Antibody Fv variants against holo-[acyl-carrier-protein] synthase

Target, bacterial holo-[acyl-carrier-protein] synthase (residues unprefixed): MSAGLGIDLVRIERIRRVLDDHPERFRSRVFTPTECRDAADRGAGEVASLAARFAAKEAALKALGTGRGSGIGWKDVEVQRTGSGAPILLLHGAAADRARMLGLSNWRVSLTHDRETAGAVVVANSTGGPA

Starting Fv (heavy chain H: and light chain L:, each numbered sequentially): VH: QVQLVQSGAEVKKPGSSVKVSCKASGYISANLLINWVRQAPGQGLEYLGIILISFGIANYNEKFKGRVTITADKSTSTAYMELSSLRSEDTAVYYCARTDLFPNLGNSVMDVWGQGTMVTVSS VL: DVVMTQSPLSLPVTLGQPASISCRSSQSLPFNVSPIKLYWFQQRPGQSPRRLIYQVSNRSSGVPDRFSGSGSGTDFTLKISRVEAEDVGVYYCMQAFTSQYTFGQGTKLEIK

A model of the two together, with the target as the first chain:
């Protein structure tokens, strides 16, 4: 069985509205300090950057065959950047536990956006069975 | 700008298999996904699964797991759906539909559809 | 699986009059910080489906503004403000909140 594929698309305006209504709460509850810092470094692109990271978190939950209510928190899925600027996906806590249980490894993420929509694709390799 | 072209109609006997192709042309991104959906005559739409072309990784509707195999050829930007152990109730039009995260397309979930491939299963 | 239930299944409408199609999900499609993944498709006779509305209320490119979508929770609606002859066909809602996408049964719109 091929597992480890998730995709999500998020309208940037909806993220902007939530940030306008709950600027500190939304950031602190959904994103890690590193994610917030990386998005802020984008300046005018901050909202699109946060929207893409949110889409990545949703896509990762789909790739794990689960949703938010599974005991996996938003920060258990983290997008960081390499020194070259390429995005990488890190799983922590319950998300990492679930990935190990499913035999999923080598997580990769692709982020994109246009003026209206942000999106993410998350993939992982199957190790050929439970470890 | 993206077009999906599917293989032609097929007539199959019960117990055999069928493999339908869906070739994407136009702008092709590394994030191209192909969904498969079927529609029996006079019936509604039924989701079969999705594949990420670049990695060949698929996710399936659990109802069809074990009979449906979805694969891809990255070099030709083509997805394939194979249905085995065919029965008369598998008679349907099989559609592919793309999802893509290319920046200029906005929300792209199932925004472009192939023309459909009629599969008829009869003795 | 999330079951999507459409109403009515058959909708005869007088040309130029409004039409309304309901779609109800078996589970609440939550709106938190994430958009609601509820979509509407139109299938004209003899054609492939086309996407009309994405994420509840956003019209796809090329869709006339007489089409609008709304809803939240379990209840979603597609409206056509003035039905034209080209609107004949079957309309489907779909949820993509889970990886097991599901469609409603379809609503066949016909001109009286």
């Amino acid at each position: 069985m091929s597992a480890g594929l998730g995709i999500d698309l998020v309208r940037i305006e909806r993220i902007r509205r939530v940030l306008d209504d709950h600027p500190e709460r939304f950031r602190s509850r959904v994103f890690t300090p590193t994610e917030c810092r990386d998005a802020a470094d984008r300046g005018a692109g901050e909202v699109a950057s946060l929207a893409a990271r949110f889409a990545a978190k949703e896509a990762a939950l789909k790739a794990l065959g689960t949703g938010r209510g599974s005991g996996i928190g938003w920060k258990d899925v983290e997008v960081q950047r390499t020194g070259s600027g390429a995005p990488i996906l890190l799983l922590h806590g319950a998300a990492a536990d679930r990935a190990r249980m499913l035999g999923l490894s080598n997580w990769r993420v692709s982020l994109t956006h246009d003026r209206e929509t942000a999106g993410a694709v998350v993939v992982a390799n199957s190790t050929g069975g439970p470890a | 700008q993206v077009q999906l072209v599917q293989s032609g109609a097929e007539v199959k006997k019960p117990g055999s298999s069928v493999k339908v192709s869906c070739k994407a042309s136009g702008y092709i991104s590394a994030n191209l996904l192909i969904n498969w959906v079927r529609q029996a005559p006079g019936q509604g739409l039924e989701y079969l699964g999705i594949i990420l072309i670049s990695f060949g990784i698929a996710n399936y509707n659990e109802k069809f797991k074990g009979r449906v195999t979805i694969t891809a050829d990255k070099s030709t930007s083509t997805a394939y759906m194979e249905l085995s152990s065919l029965r008369s109730e598998d008679t349907a039009v099989y559609y592919c539909a793309r999802t893509d995260l290319f920046p200029n397309l906005g929300n792209s979930v199932m925004d472009v559809w192939g023309q459909g491939t009629m599969v008829t299963v009869s003795s | 699986d999330v079951v999507m239930t459409q109403s009515p299944l058959s909708l005869p409408v007088t040309l130029g009059q409004p039409a309304s199609i309901s779609c109800r999900s078996s589970q609440s499609l939550p709106f938190n910080v994430s958009p609601i993944k509820l979509y509407w498709f139109q299938q004209r006779p003899g054609q492939s489906p086309r996407r009309l509305i994405y994420q509840v209320s956003n019209r796809s490119s090329g869709v006339p503004d007489r089409f609008s979508g709304s809803g939240s929770g379990t209840d979603f609606t597609l409206k056509i403000s003035r039905v034209e002859a080209e609107d004949v066909g079957v309309y489907y809602c779909m949820q993509a909140f889970t990886s097991q996408y599901t469609f409603g049964q379809g609503t066949k719109l016909e001109i009286k």

All structures and binding changes came from computational prediction, and none was measured experimentally.

1. The first edit was L:V33F, in CDR-L1, where L:Val33 rested against the target's helical residues Val18, Phe26 and Phe54. It was predicted to boost binding greatly, and the variant became the parent for subsequent edits. L:Phe33 kept those partners, added Arg14 and Ile15, and formed a backbone-to-backbone hydrogen bond with Arg11. L:Asn32 and L:Ser34 gained hydrogen bonds to Arg14 and the Leu9 backbone, respectively. The ring probably filled a hydrophobic pocket too roomy for valine.

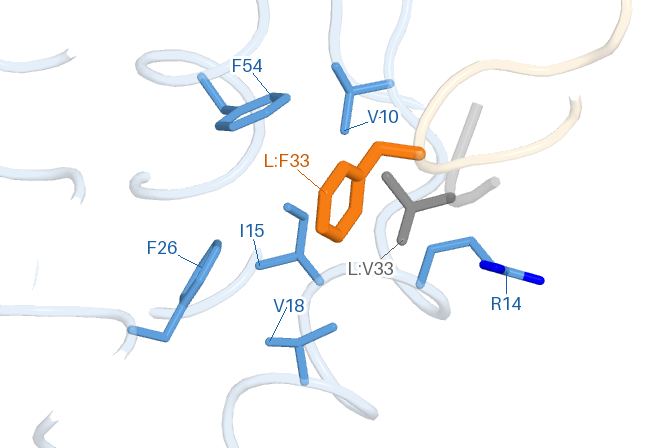
L:V33F near Val18, Phe26 and Phe54, with the old side chain gray, the new one orange and target residues blue. Here and below, any dashes link polar atoms that lie close in one sampled model; only those that persist from model to model count as bonds in the text.

2. This round combined H:I50Y, L:F33R and L:P35K. H:Ile50 had grazed Leu5 and Ile7, L:Phe33 had occupied the helical pocket, and L:Pro35 had leaned on Leu9 and Arg11. The set was computed to be highly unfavorable and was dropped. The complex could not be modelled reliably. Placing positive charges in a greasy site bordered by arginines may have been responsible, though no edit was isolated.

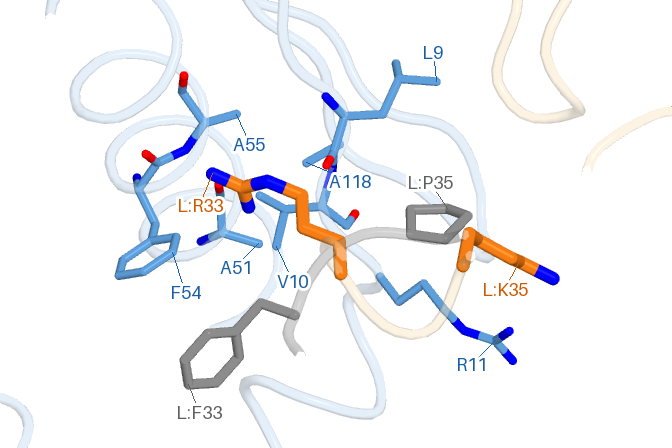
L:F33R and L:P35K with target residues including Leu9, Val10, Arg11 and Phe54.

3. H:N31F changed a CDR-H1 asparagine that lightly touched the strand residues Ser110 and Val121. It was predicted to diminish binding sharply, so the parent stayed. No dependable binding arrangement emerged. The site may have lacked room for a ring, or needed asparagine's polar amide.

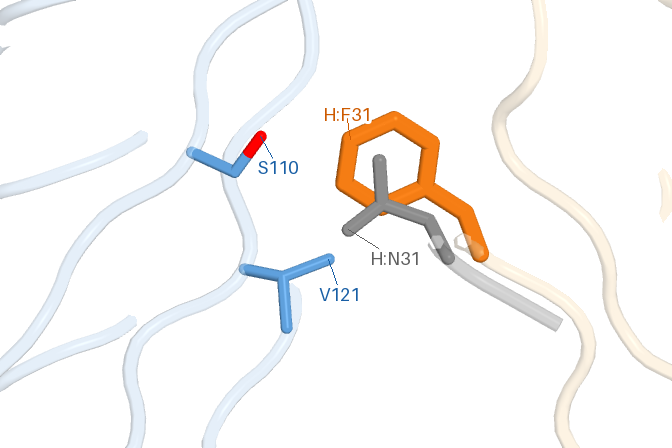
H:N31F beside Ser110 and Val121.

4. H:N31S shortened the same asparagine next to Ser110 and Val121. The edit was computed to be unfavorable and was not kept. H:Ser31 had no consistent partner, while L:Ser34 gained a hydrogen bond to Asp8 and L:Asn32 lost its bond to Arg14. Together with round 3, this suggested that asparagine offered a useful reach without excess bulk.

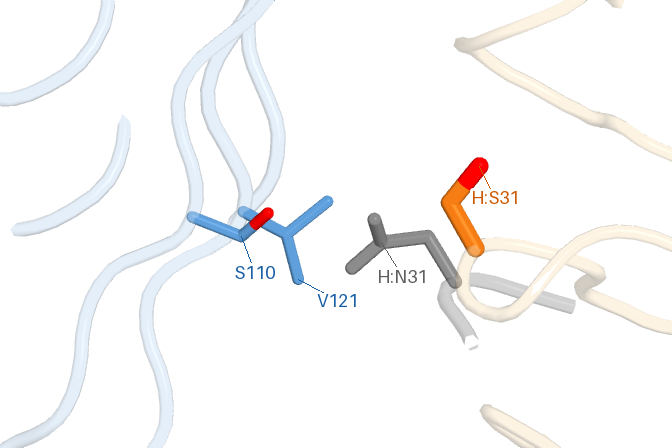
H:N31S beside Ser110 and Val121.

5. In CDR-H2, H:L52R replaced a leucine that lay against Leu5 on a target strand. A large loss of binding was predicted, and the parent was retained. The variant could not be placed on the target with confidence. A long, charged side chain was probably a poor match for this nonpolar surface, where burial would strip away its water.

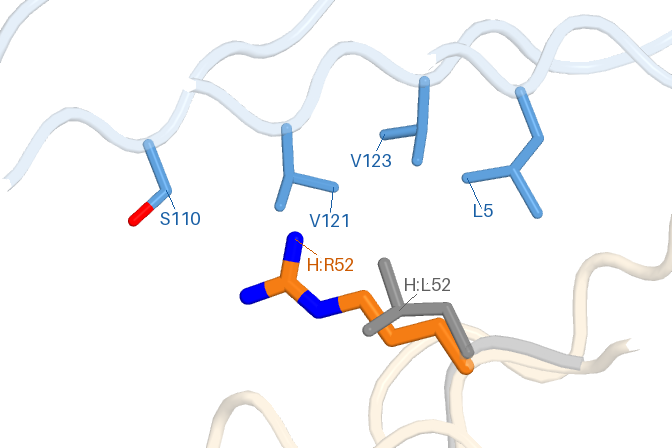
H:L52R with Leu5, Ser110, Val121 and Val123.

6. H:N59V, H:F102H and L:F97Y were made together. H:Asn59 had skimmed Ser2 and Leu5, H:Phe102 had pressed against Leu111 and Thr112, and L:Phe97 had just reached Lys62. The combination was computed to be unfavorable and was set aside. H:Val59 settled on Leu5 and L:Tyr97 brushed Lys62 and Arg68, but H:His102 held no stable contact, and H:Leu105 left Thr112, His113 and Thr117. Loosening of CDR-H3 may have outweighed the gains elsewhere.

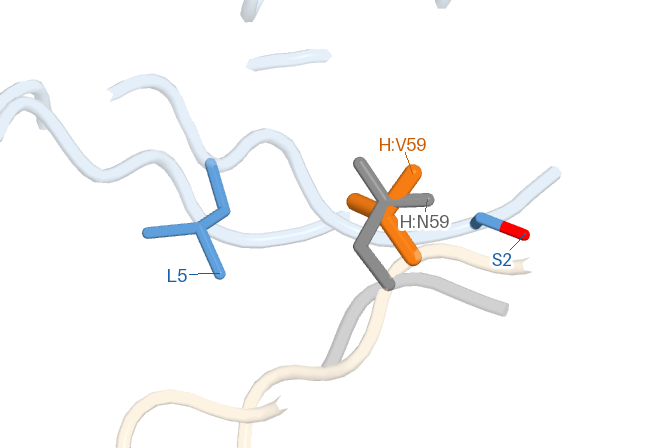
H:N59V near Ser2 and Leu5.

7. H:L105F enlarged a CDR-H3 leucine that contacted Thr112, His113, Thr117 and Ala118. It was predicted to diminish binding, and leucine was kept. H:Phe105 exchanged Ala118 for Asp114, and L:Ser34 gained a hydrogen bond to Asp8. The flat ring may have suited this mostly polar patch less well, but the contacts gave no clear explanation.

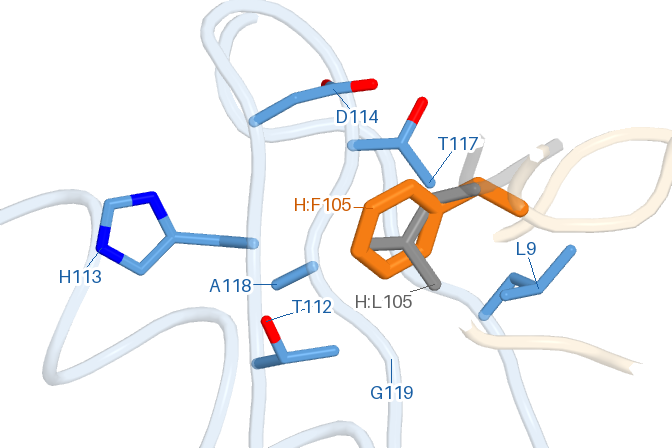
H:L105F with Thr112, His113, Asp114, Thr117 and Ala118.

8. H:I57V trimmed a CDR-H2 isoleucine that sat on Val123. Predicted binding was essentially unchanged, and the parent remained. H:Val57 made only glancing contact with Gly4, Leu5, Ala124 and Asn125, which suggested that packing on Val123 from this position contributed little.

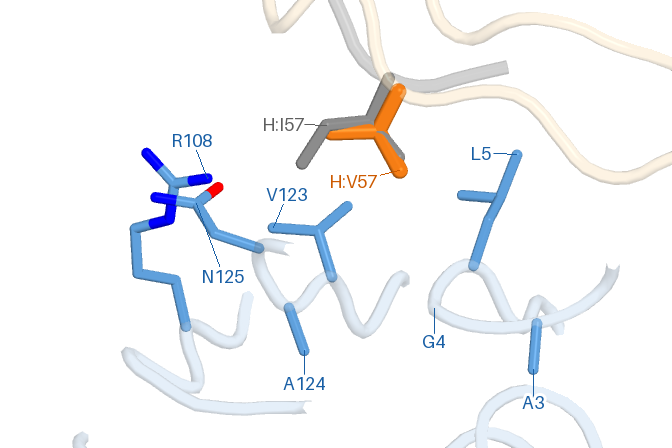
H:I57V near Gly4, Leu5, Val123, Ala124 and Asn125.

9. The next edits were H:N59H, L:N32Q and L:F33E. In the parent, H:Asn59 lay loosely by Ser2 and Leu5, the L:Asn32 backbone bonded to Arg14, and L:Phe33 filled the pocket at Val18, Phe26 and Phe54. The variant was computed to be unfavorable and was discarded. H:His59 packed against Leu5, but neither L:Gln32 nor L:Glu33 engaged the target steadily, and L:Ser34 lost its bond to Leu9. Vacating the pocket was a plausible cause, although the edits were not separated.

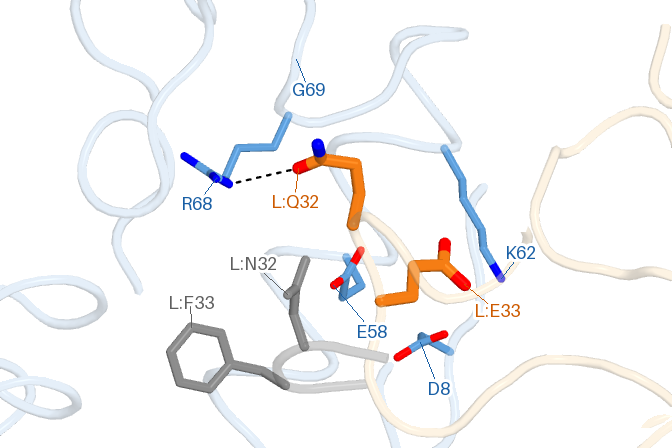
L:F33E and L:N32Q with Asp8, Glu58, Lys62 and Arg68.

10. H:L101F was joined by L:N32S and L:F33M. H:Leu101 had contacted Ile7 and Val121, while L:Asn32 had bonded to Arg14 and L:Phe33 had sat in its pocket. Together they were predicted to diminish binding severely, and none was carried forward. L:Ser32 and L:Met33 preserved the earlier contacts, and H:Phe101 left Ile7 and spread over Asp8, Leu9, Thr112, Gly119, Ala120 and Val121. These contacts did not explain the loss; crowding at the strands and methionine's flexibility were both possibilities.

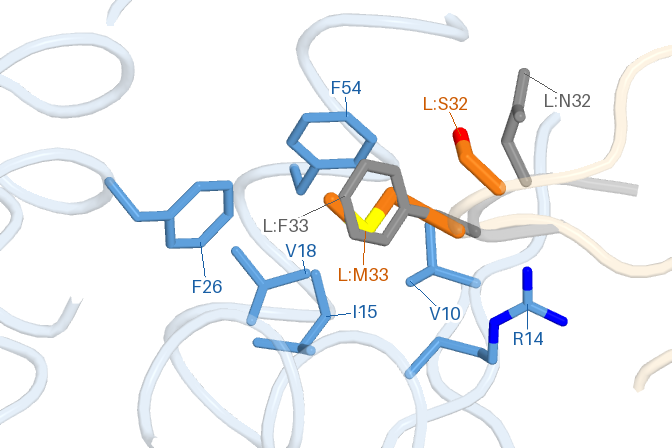
L:F33M and L:N32S with Arg14, Ile15, Val18, Phe26 and Phe54.

11. This round combined H:V109L, L:N32E and L:N58Y. Neither H:Val109 in CDR-H3 nor L:Asn58 in CDR-L2 had a steady partner in the parent, while L:Asn32 had its backbone bond to Arg14. The set was computed to be highly favorable and became the parent. The Fv shifted on the target, with L:Tyr58 lying against Arg11, H:Leu109 grazing Leu9 and L:Glu32 holding no lasting contact. H:Leu52, H:Asn59 and H:Thr99 gained packing on Val121, Leu5 and Ile7, respectively, whereas H:Leu33 left Ile7 and H:Leu105 left Thr112 and His113. An aromatic ring against arginine, added negative charge near a basic surface, or the new seating could each have helped.

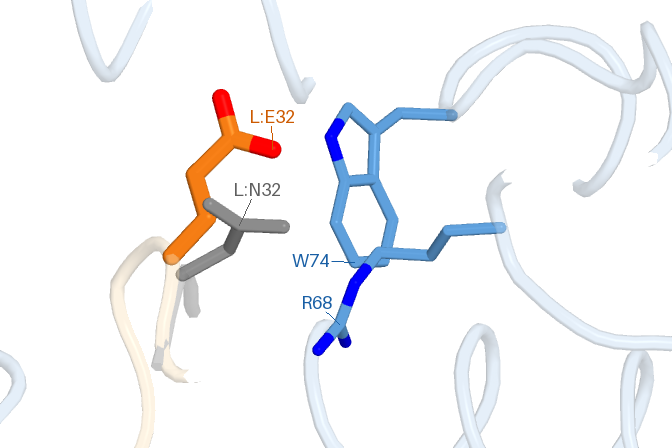
L:N32E with Arg68 and Trp74.

12. H:G106Y added a side chain to a CDR-H3 glycine whose backbone hydrogen-bonded to Asp114. The edit was predicted to diminish binding greatly, so glycine stayed. H:Tyr106 lacked that bond and only brushed Thr117. H:Leu52 also lost Val121, and L:Tyr54 lost its hydrogen bond to Arg11. Glycine's small size or backbone freedom probably let the loop approach Asp114.

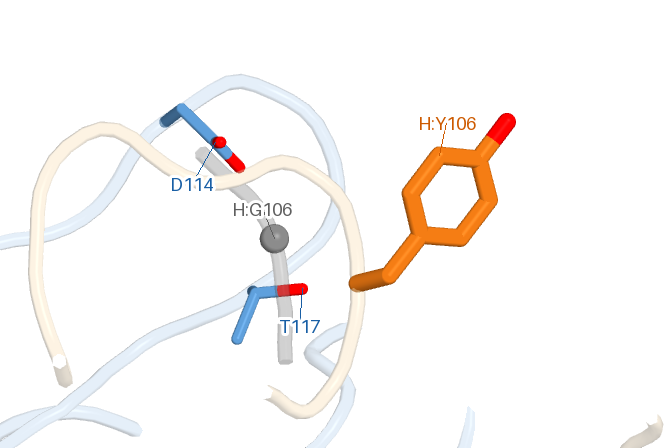
H:G106Y beside Asp114 and Thr117.

13. L:F33V restored the starting residue where L:Phe33 now contacted Val18, Phe26, Val30 and Phe54. The reversal was computed to be strongly unfavorable and was rejected. L:Val33 reached Ile15, Val18, Phe26 and Phe54 but not Val30, and several heavy-chain contacts rearranged. As in round 1, the pocket appeared to prefer the larger ring, even after the shift in pose.

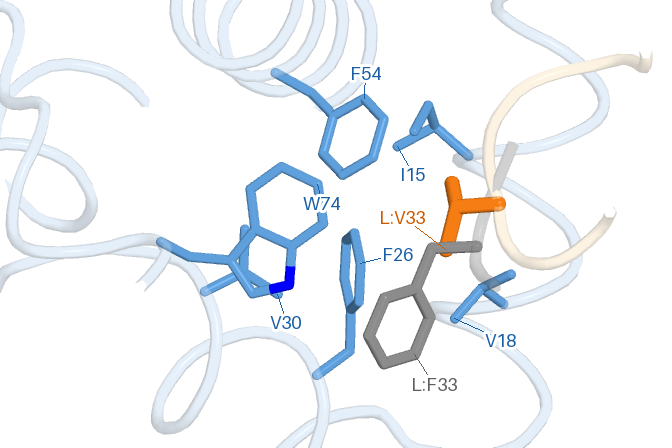
L:F33V among Ile15, Val18, Phe26, Val30 and Phe54.

14. L:P30D replaced a CDR-L1 proline in marginal contact with Arg68. It was predicted to boost binding, and this variant became the parent. L:Asp30 had no consistent partner, while H:Leu33 regained Ile7 and H:Asn59 lost Leu5. Direct contacts did not account for the gain. Longer-range attraction to the target's arginines, or a less constrained loop, may have contributed.

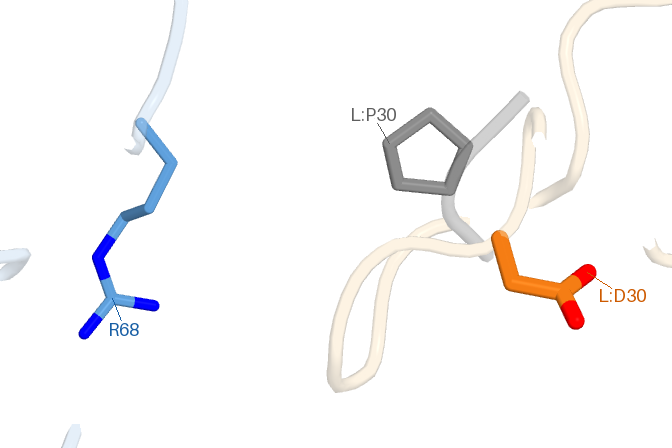
L:P30D near Arg68.

15. L:K37N removed a CDR-L1 lysine that formed salt bridges with Asp8 and Glu58 and lay against Lys62. The change was computed to be roughly neutral, and the parent was kept. L:Asn37 only skimmed Asp8 and Lys62, and L:Glu32 traded a salt bridge with Arg25 for a hydrogen bond to Trp74. The lysine's ion pairs may have done little more than repay the cost of desolvating it.

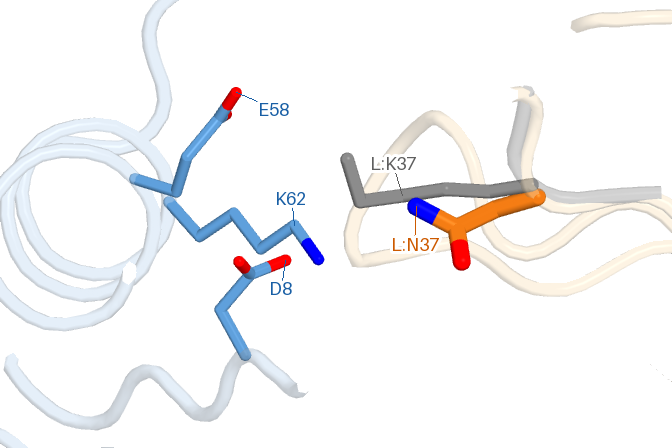
L:K37N with Asp8, Glu58 and Lys62.

16. H:F55W, L:F33Y and L:Y58E came together. H:Phe55 had covered Arg108 and Val123, L:Phe33 had touched His22 and Arg25 as well as its hydrophobic pocket, and L:Tyr58 had rested on Arg11. The trio was predicted to diminish binding and was not adopted. H:Trp55 kept the same partners, L:Tyr33 stayed in the pocket without His22 and Arg25, and L:Glu58 found no stable contact. L:Tyr54 also lost its bond to Arg11. Releasing Arg11 or burying a hydroxyl may have cost more than new CDR-H2 hydrogen bonds to Ala3 returned.

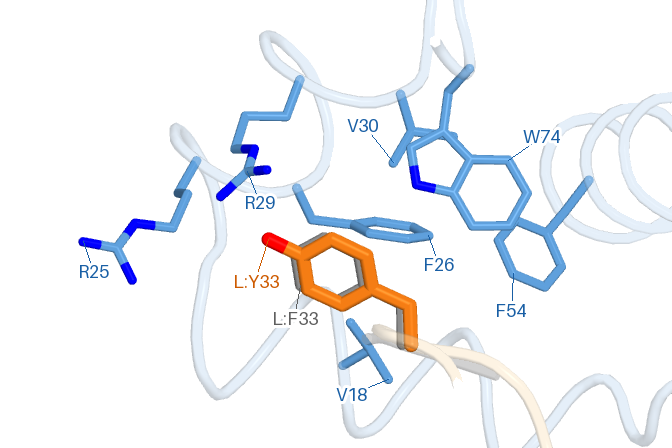
L:F33Y with Val18, Arg25, Phe26, Val30 and Phe54.

17. H:F55E put an acid in place of the CDR-H2 ring lying on Arg108 and Val123. Binding was predicted to stay about level, and the parent stood. H:Glu55 formed a salt bridge with Arg108, while H:Ile57 lost Ala3 and Val123. The ion pair seemed to offset the lost packing.

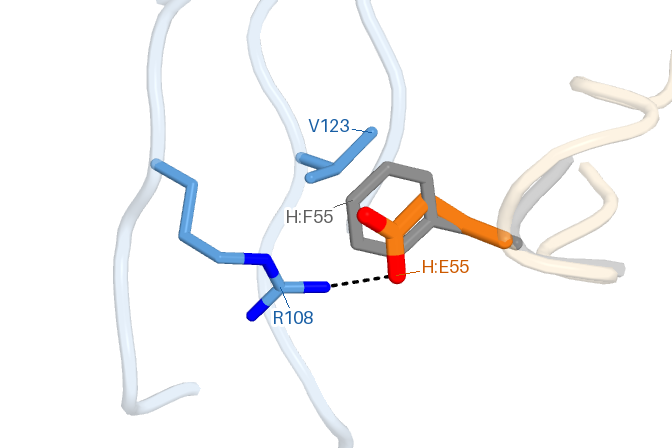
H:F55E beside Arg108 and Val123.

The best design overall was the round 14 variant, carrying H:V109L, L:P30D, L:N32E, L:V33F and L:N58Y. It was predicted to bind far better than the starting Fv.

Final sequence: VH: QVQLVQSGAEVKKPGSSVKVSCKASGYISANLLINWVRQAPGQGLEYLGIILISFGIANYNEKFKGRVTITADKSTSTAYMELSSLRSEDTAVYYCARTDLFPNLGNSLMDVWGQGTMVTVSS VL: DVVMTQSPLSLPVTLGQPASISCRSSQSLDFEFSPIKLYWFQQRPGQSPRRLIYQVSYRSSGVPDRFSGSGSGTDFTLKISRVEAEDVGVYYCMQAFTSQYTFGQGTKLEIK

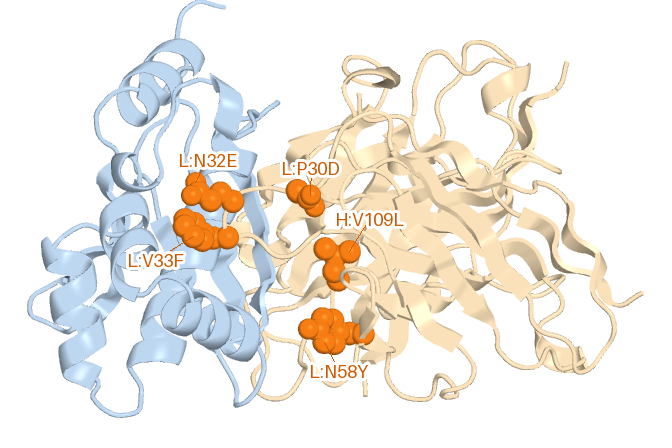
The whole final complex, with the target pale blue, the binder pale orange and side chains that differ from the start as orange spheres.

The predictions most clearly favored L:Phe33 in the helical pocket of Val18, Phe26, Val30 and Phe54. Valine was much poorer there, and arginine, glutamate, methionine and tyrosine appeared only in unfavorable combinations. Acidic neighbors were also favored: L:Asp30 helped as a single edit, and L:Glu32 paired with Arg25 and Arg29 in the final model. L:Glu32, H:Leu109 and L:Tyr58, which lay on Arg11, were supported only as a group.

Along the target's strands, the favored design used aliphatic side chains, with H:Leu33, H:Leu52 and H:Leu101 covering Leu5, Ile7, Leu9 and Val121. The predictions also preferred a mid-sized polar residue, H:Asn31, which ultimately hydrogen-bonded to Ser110, and retention of H:Leu105 and H:Gly106, whose backbones bonded to Asp114. They argued against arginine in place of H:Leu52, serine in place of H:Asn31, and aromatic bulk in place of H:Asn31, H:Leu105 or H:Gly106. There was more latitude at H:Phe55, H:Ile57 and L:Lys37, where glutamate, valine and asparagine, respectively, left predicted binding about the same.